# Engineering an antibody Fv against a bacterial core-binding domain

The target was a bacterial core-binding (CB) domain-containing protein.

Target sequence (residues cited without a prefix): MSALLRTKFTNHMTLRGFSPKTKEAYIGTVARLAGYFHKSPDRLSNDQIQAYLLHLINERKLAWSSVNVVFSGLRCFYSNVLKWDKTLFHIPPRSGQKKLPKLLSLEQVHRKLKATAYKKIN

Starting Fv (heavy chain H: and light chain L:, each numbered sequentially): VH: QVQLKESGPGLVQPSQTLSLTCTVSGFSLTDNGVNWVRQATGRGLEWMGGVTPGGRKHYNSALKSRLTITRDTSKSQVFLKMHSLQSEDTATYYCARDLFDVDTEIFYMDAWGQGTTVTVSS VL: DIQMTQSPASLSASLGETVTIECRASEDIDNDLAWYQQKPGKSPQLLIYNADKLETGVPSRFSGSGSGTQYSLKINSLQSEDVASYFCQHSDYDSTTFGGGTKLELK

Backbone model:
Amino acid sequence: MSALLRTKFTNHMTLRGFSPKTKEAYIGTVARLAGYFHKSPDRLSNDQIQAYLLHLINERKLAWSSVNVVFSGLRCFYSNVLKWDKTLFHIPPRSGQKKLPKLLSLEQVHRKLKATAYKKIN
Amino acid sequence: QVQLKESGPGLVQPSQTLSLTCTVSGFSLTDNGVNWVRQATGRGLEWMGGVTPGGRKHYNSALKSRLTITRDTSKSQVFLKMHSLQSEDTATYYCARDLFDVDTEIFYMDAWGQGTTVTVSS
Amino acid sequence: DIQMTQSPASLSASLGETVTIECRASEDIDNDLAWYQQKPGKSPQLLIYNADKLETGVPSRFSGSGSGTQYSLKINSLQSEDVASYFCQHSDYDSTTFGGGTKLELK
Repeated sequence: MSALLRTKFTNHMTLRGFSPKTKEAYIGTVARLAGYFHKSPDRLSNDQIQAYLLHLINERKLAWSSVNVVFSGLRCFYSNVLKWDKTLFHIPPRSGQKKLPKLLSLEQVHRKLKATAYKKIN
Repeated sequence: QVQLKESGPGLVQPSQTLSLTCTVSGFSLTDNGVNWVRQATGRGLEWMGGVTPGGRKHYNSALKSRLTITRDTSKSQVFLKMHSLQSEDTATYYCARDLFDVDTEIFYMDAWGQGTTVTVSS
Repeated sequence: DIQMTQSPASLSASLGETVTIECRASEDIDNDLAWYQQKPGKSPQLLIYNADKLETGVPSRFSGSGSGTQYSLKINSLQSEDVASYFCQHSDYDSTTFGGGTKLELK
């Protein structure tokens, strides 16, 4: 992330009253996304960001709360710093006791609209 | 323990295609990238190209027209193919782990393979 | 592309001496610079990243400094195991560039 983008993001979060820990976490989230593609975050697409979130879920197997921190930080950055009119990347809702069938959910989610099937998990 | 190992033919004729394999262990190709670097005898290091954790490929502009990097993440392998070999392509070929430091947002190579020597002679 | 100019190309020094190797970038690289050591017959190894940060396991007699376009690698109290070639490296999102190298030998 460029020094300009980092400064803009830090300043936005300061004006929102975010804690130092939240600011550090969100800065790190955007930096890790950029490193994942070796590409400046302002040049990434919704589909690339969605692929990163899927990587965290499927390959890194992060807990929902950890993925939600990443998701929240990325929405904050793309909406408020890069001024995207809308973000199209999503994560599943927080799961309860009931779960989607394993054979059906992941393949269909990847093919249709990556965020919609995850809402049913909560 | 992070390890990388290059393999391929040691002797190749001019105009042929070089095919090398980098086999990695101790990390996932979806977590860290891999670079290819070569060194002619008595010469410096030349970066050839690499593949990112997200699957993006990037190449030295001088080699891009004849160079292809691919990977198989399930086998922990990265492949290098370079067409139209000439005597100037005689070198030791290394693969190295491309590490991204989230705090500094820089890329560097923290682990290297032992190298494989390729001689291009008629 | 950014060019990295390394000097000197070769250097001879005695045990216990302090040596300095220079690396100059064609434009400001904002400390995006690493140093590598390559001992004879071996692969390169990372010494320093972000201009001045030592990699884990690197002896404290190695240090990096500089800013902007000018960077240095310093070896205090030269040891026999420090006989090697040394390379600086800059990387951006699109490419990676090495300096031409410095061959360090004992007198």

All structures and outcomes described here were predicted by computation, and none was verified by measurement.

Variant 1. H:Asp103→Phe, in CDR-H3, caused a large predicted loss of binding relative to the starting Fv, which served as the reference. The aspartate had only grazed Arg6. No reliable pose was obtained with phenylalanine, so the contacts could not explain the loss, and the change was dropped.

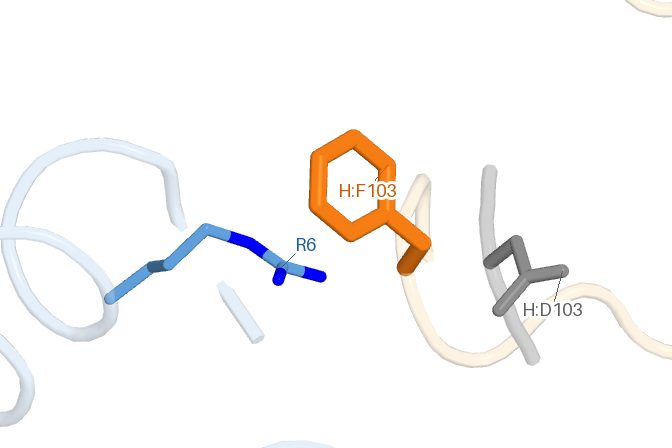
H:Asp103→Phe is overlaid on the reference pose near Arg6, with the old side chain gray, the new one orange and the target blue. Only one of the repeated predictions is pictured each time, with dashes for its possible hydrogen bonds; the discussion ignores those that don't recur across predictions.

Variant 2. With H:Gly54→Ala in CDR-H2 and H:Phe100→Tyr in CDR-H3, computed binding went up sharply. Alanine kept the main-chain hydrogen bond to Tyr36 and added packing against Tyr36 and Phe37. Tyrosine still lay against Ala31 and Gly35, but also reached Tyr118 and hydrogen-bonded to the Ala31 backbone. Elsewhere, H:Asp98 gained a hydrogen bond to His38, while H:Thr52 lost its bond to the Tyr36 backbone and H:Val102 lost contact with Gly28 and Ala31. The added methyl and hydroxyl could each have improved the fit to the target helix, so neither could be credited alone. Both changes entered the reference.

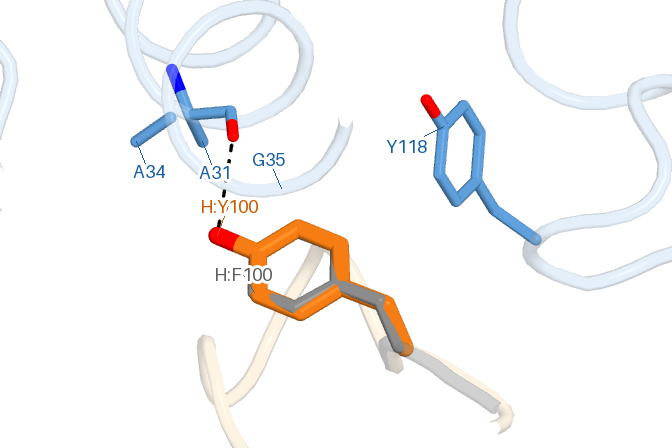
H:Phe100→Tyr is shown with Ala31, Ala34, Gly35 and Tyr118, the earlier binder overlaid on the new pose.

Variant 3. H:Thr30→Ile, in CDR-H1, left predicted affinity about the same. Both side chains rested against Glu59, suggesting that the threonine hydroxyl mattered little there. H:Thr52 recovered its hydrogen bond to the Tyr36 backbone without evident benefit. The reference was retained.

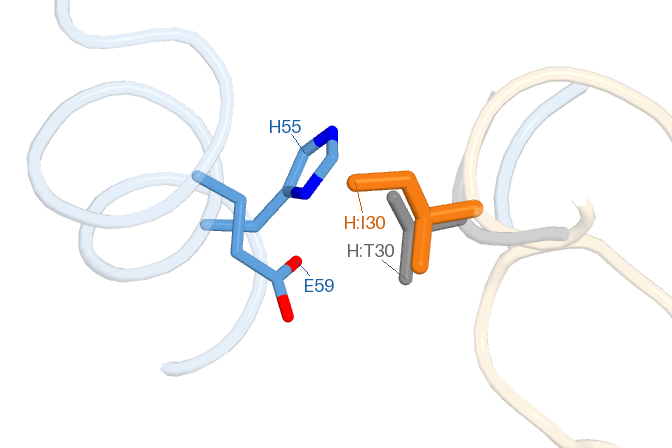
H:Thr30→Ile is shown beside His55 and Glu59.

Variant 4. The CDR-H3 pair H:Arg97→Val and H:Leu99→Tyr made no appreciable difference to computed binding. Valine touched Tyr118, whereas arginine had lacked a stable target contact, and tyrosine added Lys120 to the Tyr118 contact made by leucine. Extra packing near the target's C terminus thus brought no net advantage, and neither change was kept.

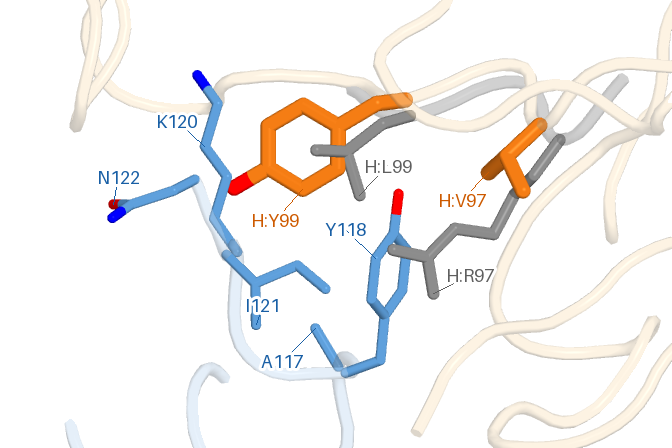
H:Arg97→Val and H:Leu99→Tyr appear with Ala117, Tyr118, Lys120, Ile121 and Asn122.

Variant 5. Predicted binding held steady after H:Asp31→Arg in CDR-H1. The aspartate had made only glancing contacts with His55, Arg60, Ala117 and Tyr118. Arginine packed against Arg60 but brought two positive charges together, and these effects may have cancelled. Aspartate stayed in the reference.

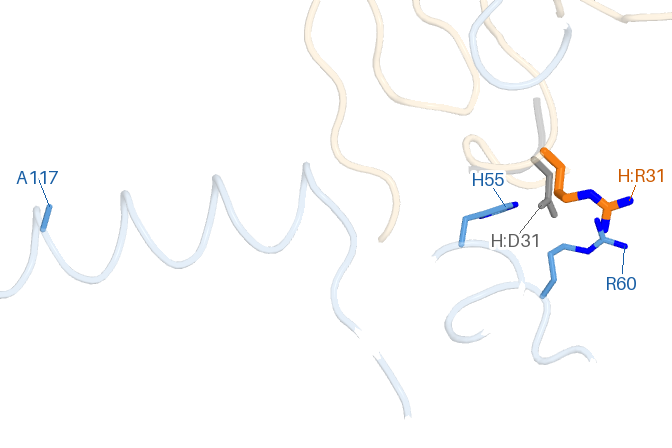
H:Asp31→Arg is shown among His55, Arg60 and Ala117.

Variant 6. H:Phe107→Ser, in CDR-H3, was predicted to be roughly neutral. The ring's packing against Gly35 and His38 gave way to a hydrogen bond with His38. H:Asp31 gained a salt bridge to Arg60, and H:Arg56 packed against Phe37 and bonded to its backbone, while H:His58 lost contact with His38. The new interactions may have compensated for the missing ring. The change was not adopted.

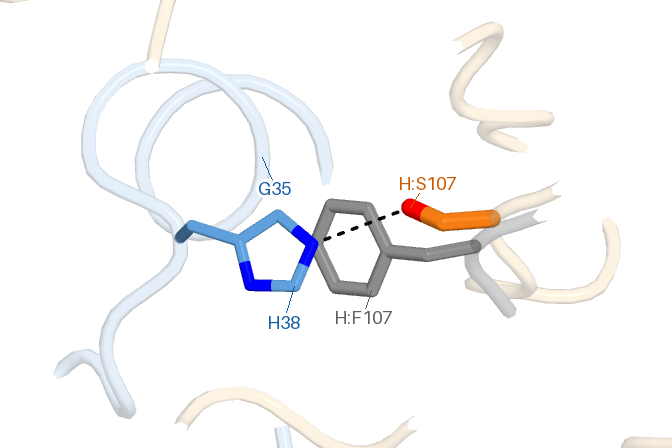
H:Phe107→Ser is shown with Gly35 and His38.

Variant 7. At the same position, H:Phe107→Asn was predicted to impair binding. Asparagine touched and hydrogen-bonded to His38 but no longer reached Gly35. H:His58 also gained a bond to His38, whereas H:Asp98 lost its own. L:Tyr93 lost contact with Ala34, and H:Arg56 settled against the like-charged Lys39. Since serine had been tolerated, these surrounding disturbances were a likelier cause than removal of the ring. Phenylalanine was retained.

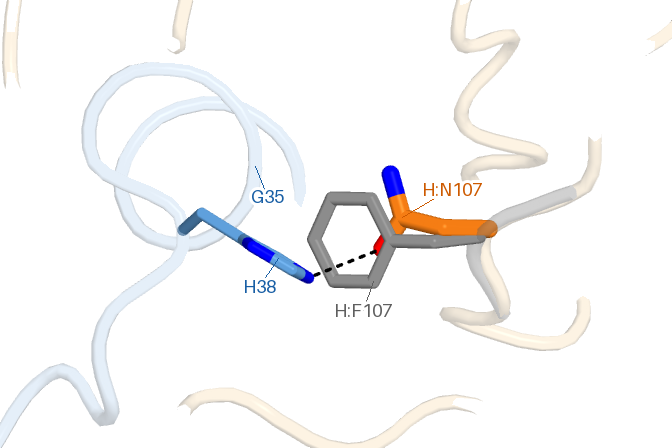
H:Phe107→Asn is shown with Gly35 and His38.

Variant 8. Computed binding went down steeply with H:Glu105→Arg in CDR-H3. Glutamate had formed a salt bridge with Arg6, touched Ala31 and hydrogen-bonded to the Met1 backbone. Arginine preserved only the Met1 bond and placed a positive charge beside Arg6. Exchanging attraction for repulsion probably caused the loss, which a new salt bridge from H:Asp31 to Arg60 did not offset. The change was discarded.

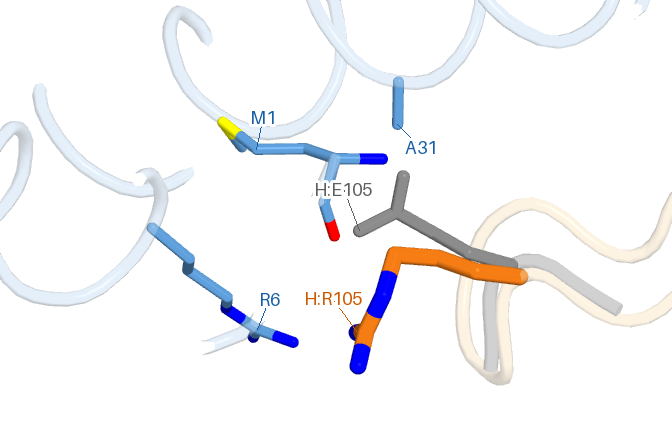
H:Glu105→Arg appears with Met1, Arg6 and Ala31.

Variant 9. H:His58→Tyr, in CDR-H2, increased predicted affinity. Histidine had simply packed against the target's His38, whereas tyrosine both packed and formed a hydrogen bond with it. The longer aromatic side chain plausibly put a polar group within bonding distance without sacrificing ring contact. This variant became the reference.

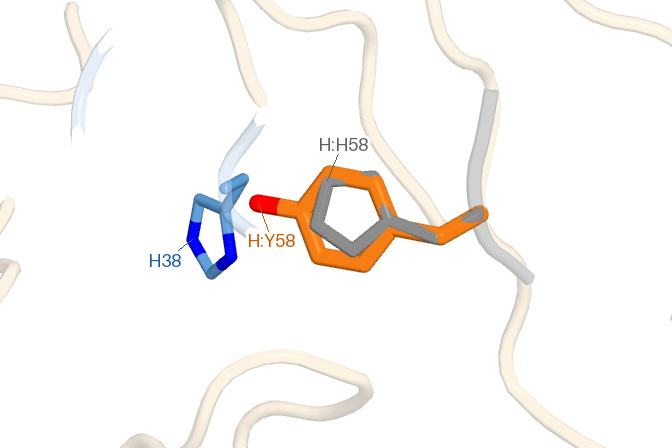
H:His58→Tyr is shown beside the target's His38.

Variant 10. Combining H:Asp98→Glu with H:Phe107→Gly in CDR-H3 gave much weaker predicted binding. Aspartate had bonded to His38 and phenylalanine had covered Gly35 and His38, but neither replacement held a consistent contact. The pose shifted, with loss of the hydrogen bonds from H:Tyr58 to His38 and from H:Tyr100 to Ala31, and of H:Thr52 packing against Phe37. The longer acid may have fitted poorly, or glycine may have loosened the loop; their effects could not be separated. Both were rejected.

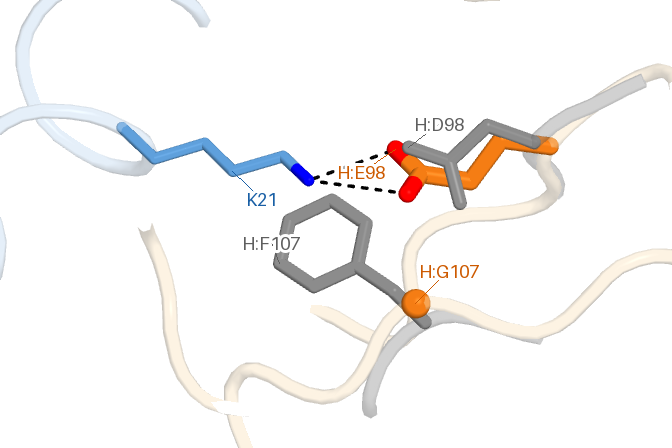
H:Asp98→Glu and H:Phe107→Gly are shown with Lys21, the earlier binder overlaid on the new pose.

Variant 11. A predicted gain followed H:Thr52→Ser in CDR-H2. Serine kept threonine's contacts with Phe37 and His38 and added a hydrogen bond to the Tyr36 backbone. H:Arg56 also gained packing against Lys39, as did H:Glu105 against Met1. The Tyr36 bond had appeared without benefit in variant 3, so an easier fit after removal of the methyl group may also have contributed. Serine was carried into the reference.

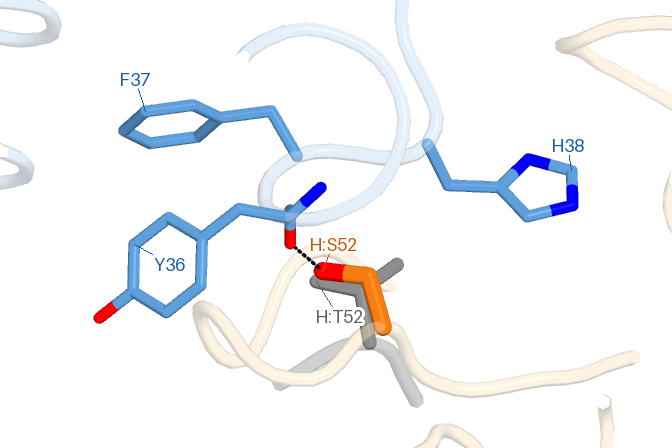
H:Thr52→Ser is shown with Tyr36, Phe37 and His38.

Variant 12. Predicted affinity decreased with H:Pro53→Tyr in CDR-H2. Proline had rested against Tyr36, and tyrosine touched both Tyr36 and Gly35. H:Arg56 gained contact with Phe37, while H:Glu105 lost its packing against Met1. These contacts did not readily explain the decrease, though proline's compact, rigid ring may have helped shape the loop. The reference stood.

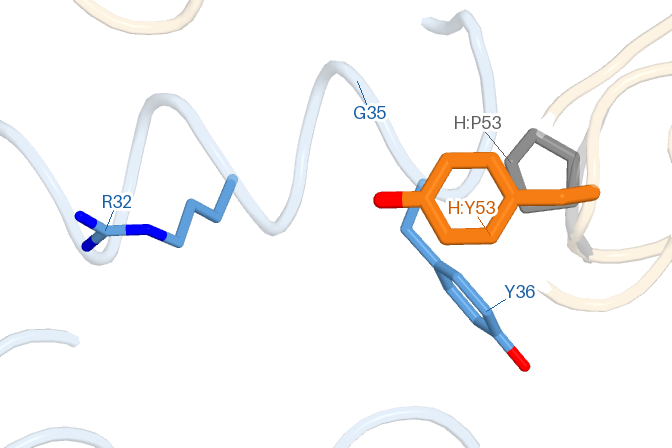
H:Pro53→Tyr appears with Arg32, Gly35 and Tyr36.

Variant 13. H:Pro53→Phe was predicted to impair binding severely. Like tyrosine, phenylalanine added Gly35 to the Tyr36 contact, but here the neighboring H:Ser52 lost its packing against His38. Both aromatic variants suggested that loop geometry mattered more at this position than extra contact surface. Proline was again kept.

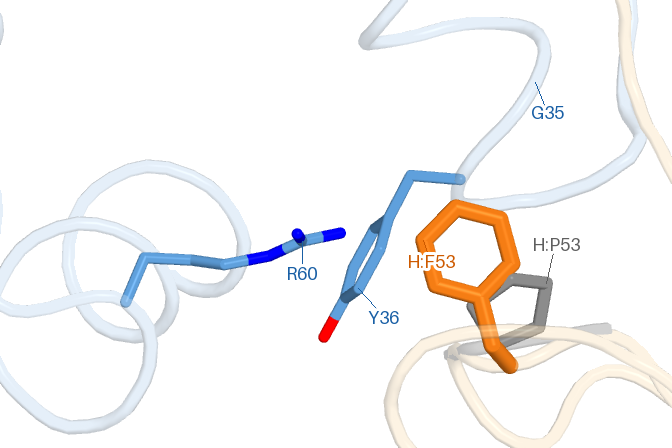
H:Pro53→Phe appears with Gly35, Tyr36 and Arg60.

Variant 14. In CDR-L3, L:Asp94→Ser left computed binding essentially unchanged. The salt bridge to Arg43 disappeared, serine merely brushed His38, and H:Glu105 no longer packed against Met1. However, H:Arg56 also ceased to lie near the like-charged Arg43, which may have balanced these losses. The reference kept aspartate.

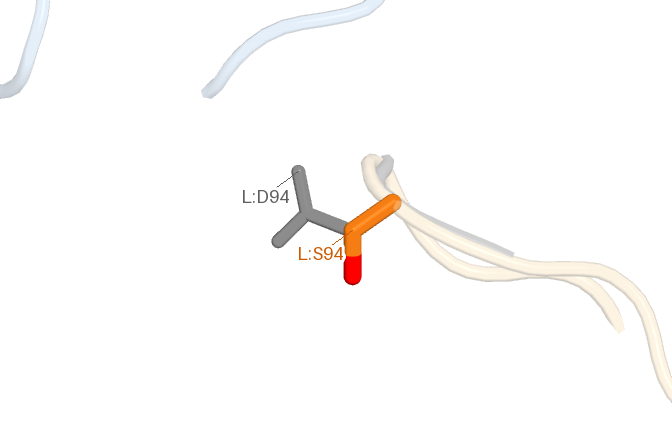
L:Asp94→Ser is shown with the earlier binder overlaid on the new pose and no target residue near enough to draw.

Variant 15. H:Ser52→Leu produced a large predicted loss. Leucine retained contact with His38 but gave up the Phe37 contact and the bond to the Tyr36 backbone. The hydrogen bonds from H:Ala54 to Tyr36 and from H:Tyr58 to His38 also vanished. A bulkier side chain with no hydroxyl probably kept CDR-H2 from seating closely, consistent with the preference for serine over threonine. Serine remained.

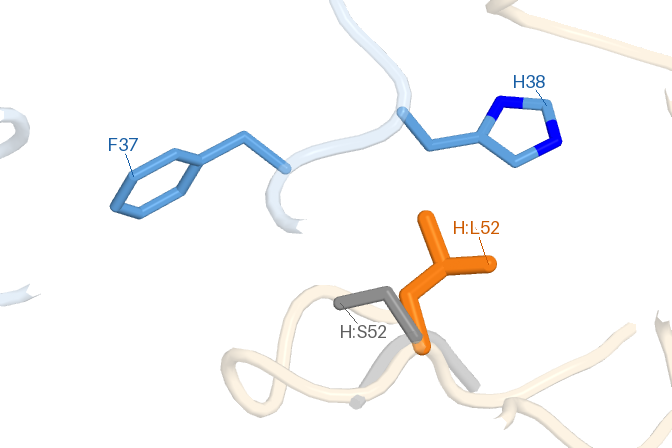
H:Ser52→Leu is shown with Phe37 and His38, the earlier binder overlaid on the new pose.

Variant 16. Predicted affinity scarcely moved with H:Tyr100→Leu. Leucine still packed against Ala31 but lacked the bond to its backbone and the Gly35 contact, and H:Asp103 came near the like-charged Glu24. The tyrosine hydroxyl therefore seemed dispensable. This hinted that H:Ala54 had mattered in variant 2, although that change was never tested alone. Tyrosine was retained.

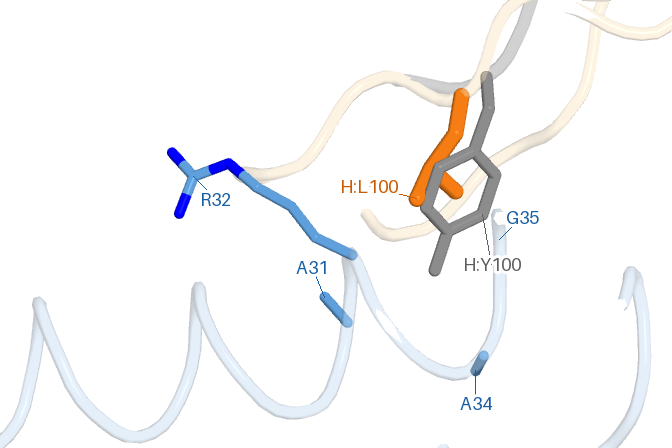
H:Tyr100→Leu is shown among Ala31, Arg32, Ala34 and Gly35.

Variant 17. H:Thr30→Ser had no clear effect on computed binding. In this reference, threonine only skimmed Tyr36, His55 and Glu59, and serine did likewise. As with isoleucine, the result suggested a tolerant position at the edge of the interface. The change was not kept.

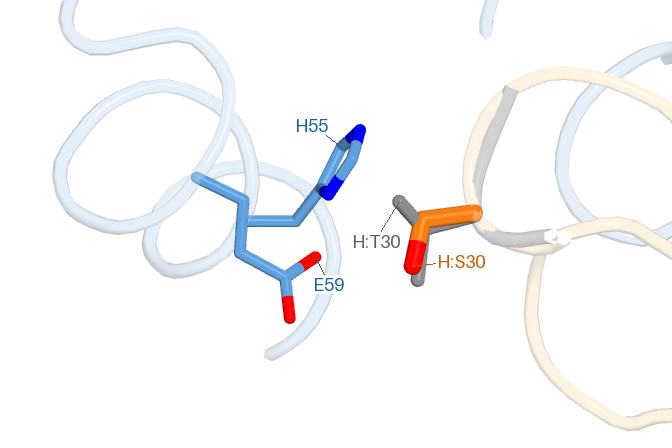
H:Thr30→Ser is shown with His55 and Glu59, the earlier binder overlaid on the new pose.

The best design was variant 11, which carried H:Thr52→Ser, H:Gly54→Ala, H:His58→Tyr and H:Phe100→Tyr. Its predicted binding was much stronger than that of the starting Fv, and its interface was modelled with confidence.

Final sequence: VH: QVQLKESGPGLVQPSQTLSLTCTVSGFSLTDNGVNWVRQATGRGLEWMGGVSPAGRKYYNSALKSRLTITRDTSKSQVFLKMHSLQSEDTATYYCARDLYDVDTEIFYMDAWGQGTTVTVSS VL: DIQMTQSPASLSASLGETVTIECRASEDIDNDLAWYQQKPGKSPQLLIYNADKLETGVPSRFSGSGSGTQYSLKINSLQSEDVASYFCQHSDYDSTTFGGGTKLELK

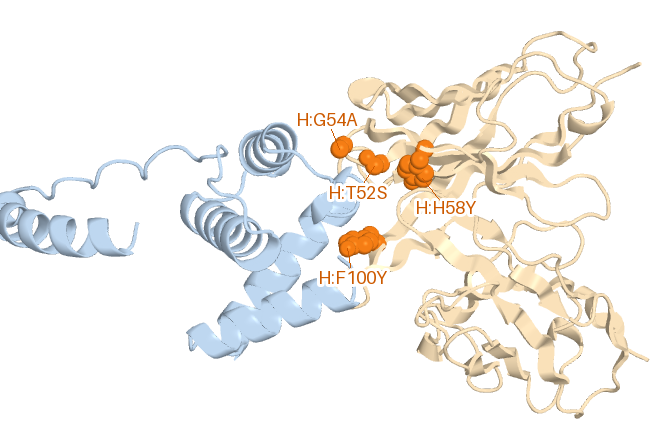
The final complex is shown with the target pale blue, the binder pale orange and the side chains that differ from the start as orange spheres.

Overall, the predictions favored a binder that fitted closely around the target segment from Ala31 to Ser40, especially Tyr36 and His38. In CDR-H2, this meant compact residues: a small hydroxyl side chain at H:Ser52, the rigid H:Pro53, and probably the methyl of H:Ala54. Around His38, the favored arrangement combined an aromatic hydrogen-bonding partner, H:Tyr58, with a short acid, H:Asp98. L:Tyr93 also made extensive contacts there but was never varied. Opposite Arg6, the predictions favored the negative charge of H:Glu105.

There was more latitude at H:Tyr100, which accepted leucine, and at H:Phe107, which accepted serine though not asparagine. Changes at H:Thr30, H:Asp31 and L:Asp94, like extra packing near Tyr118, offered no predicted gain. The changes to avoid, according to the predictions, were bulky side chains in place of H:Ser52 or H:Pro53, phenylalanine in place of H:Asp103, a positive charge facing Arg6, and those that disrupted the hydrogen bonds around His38.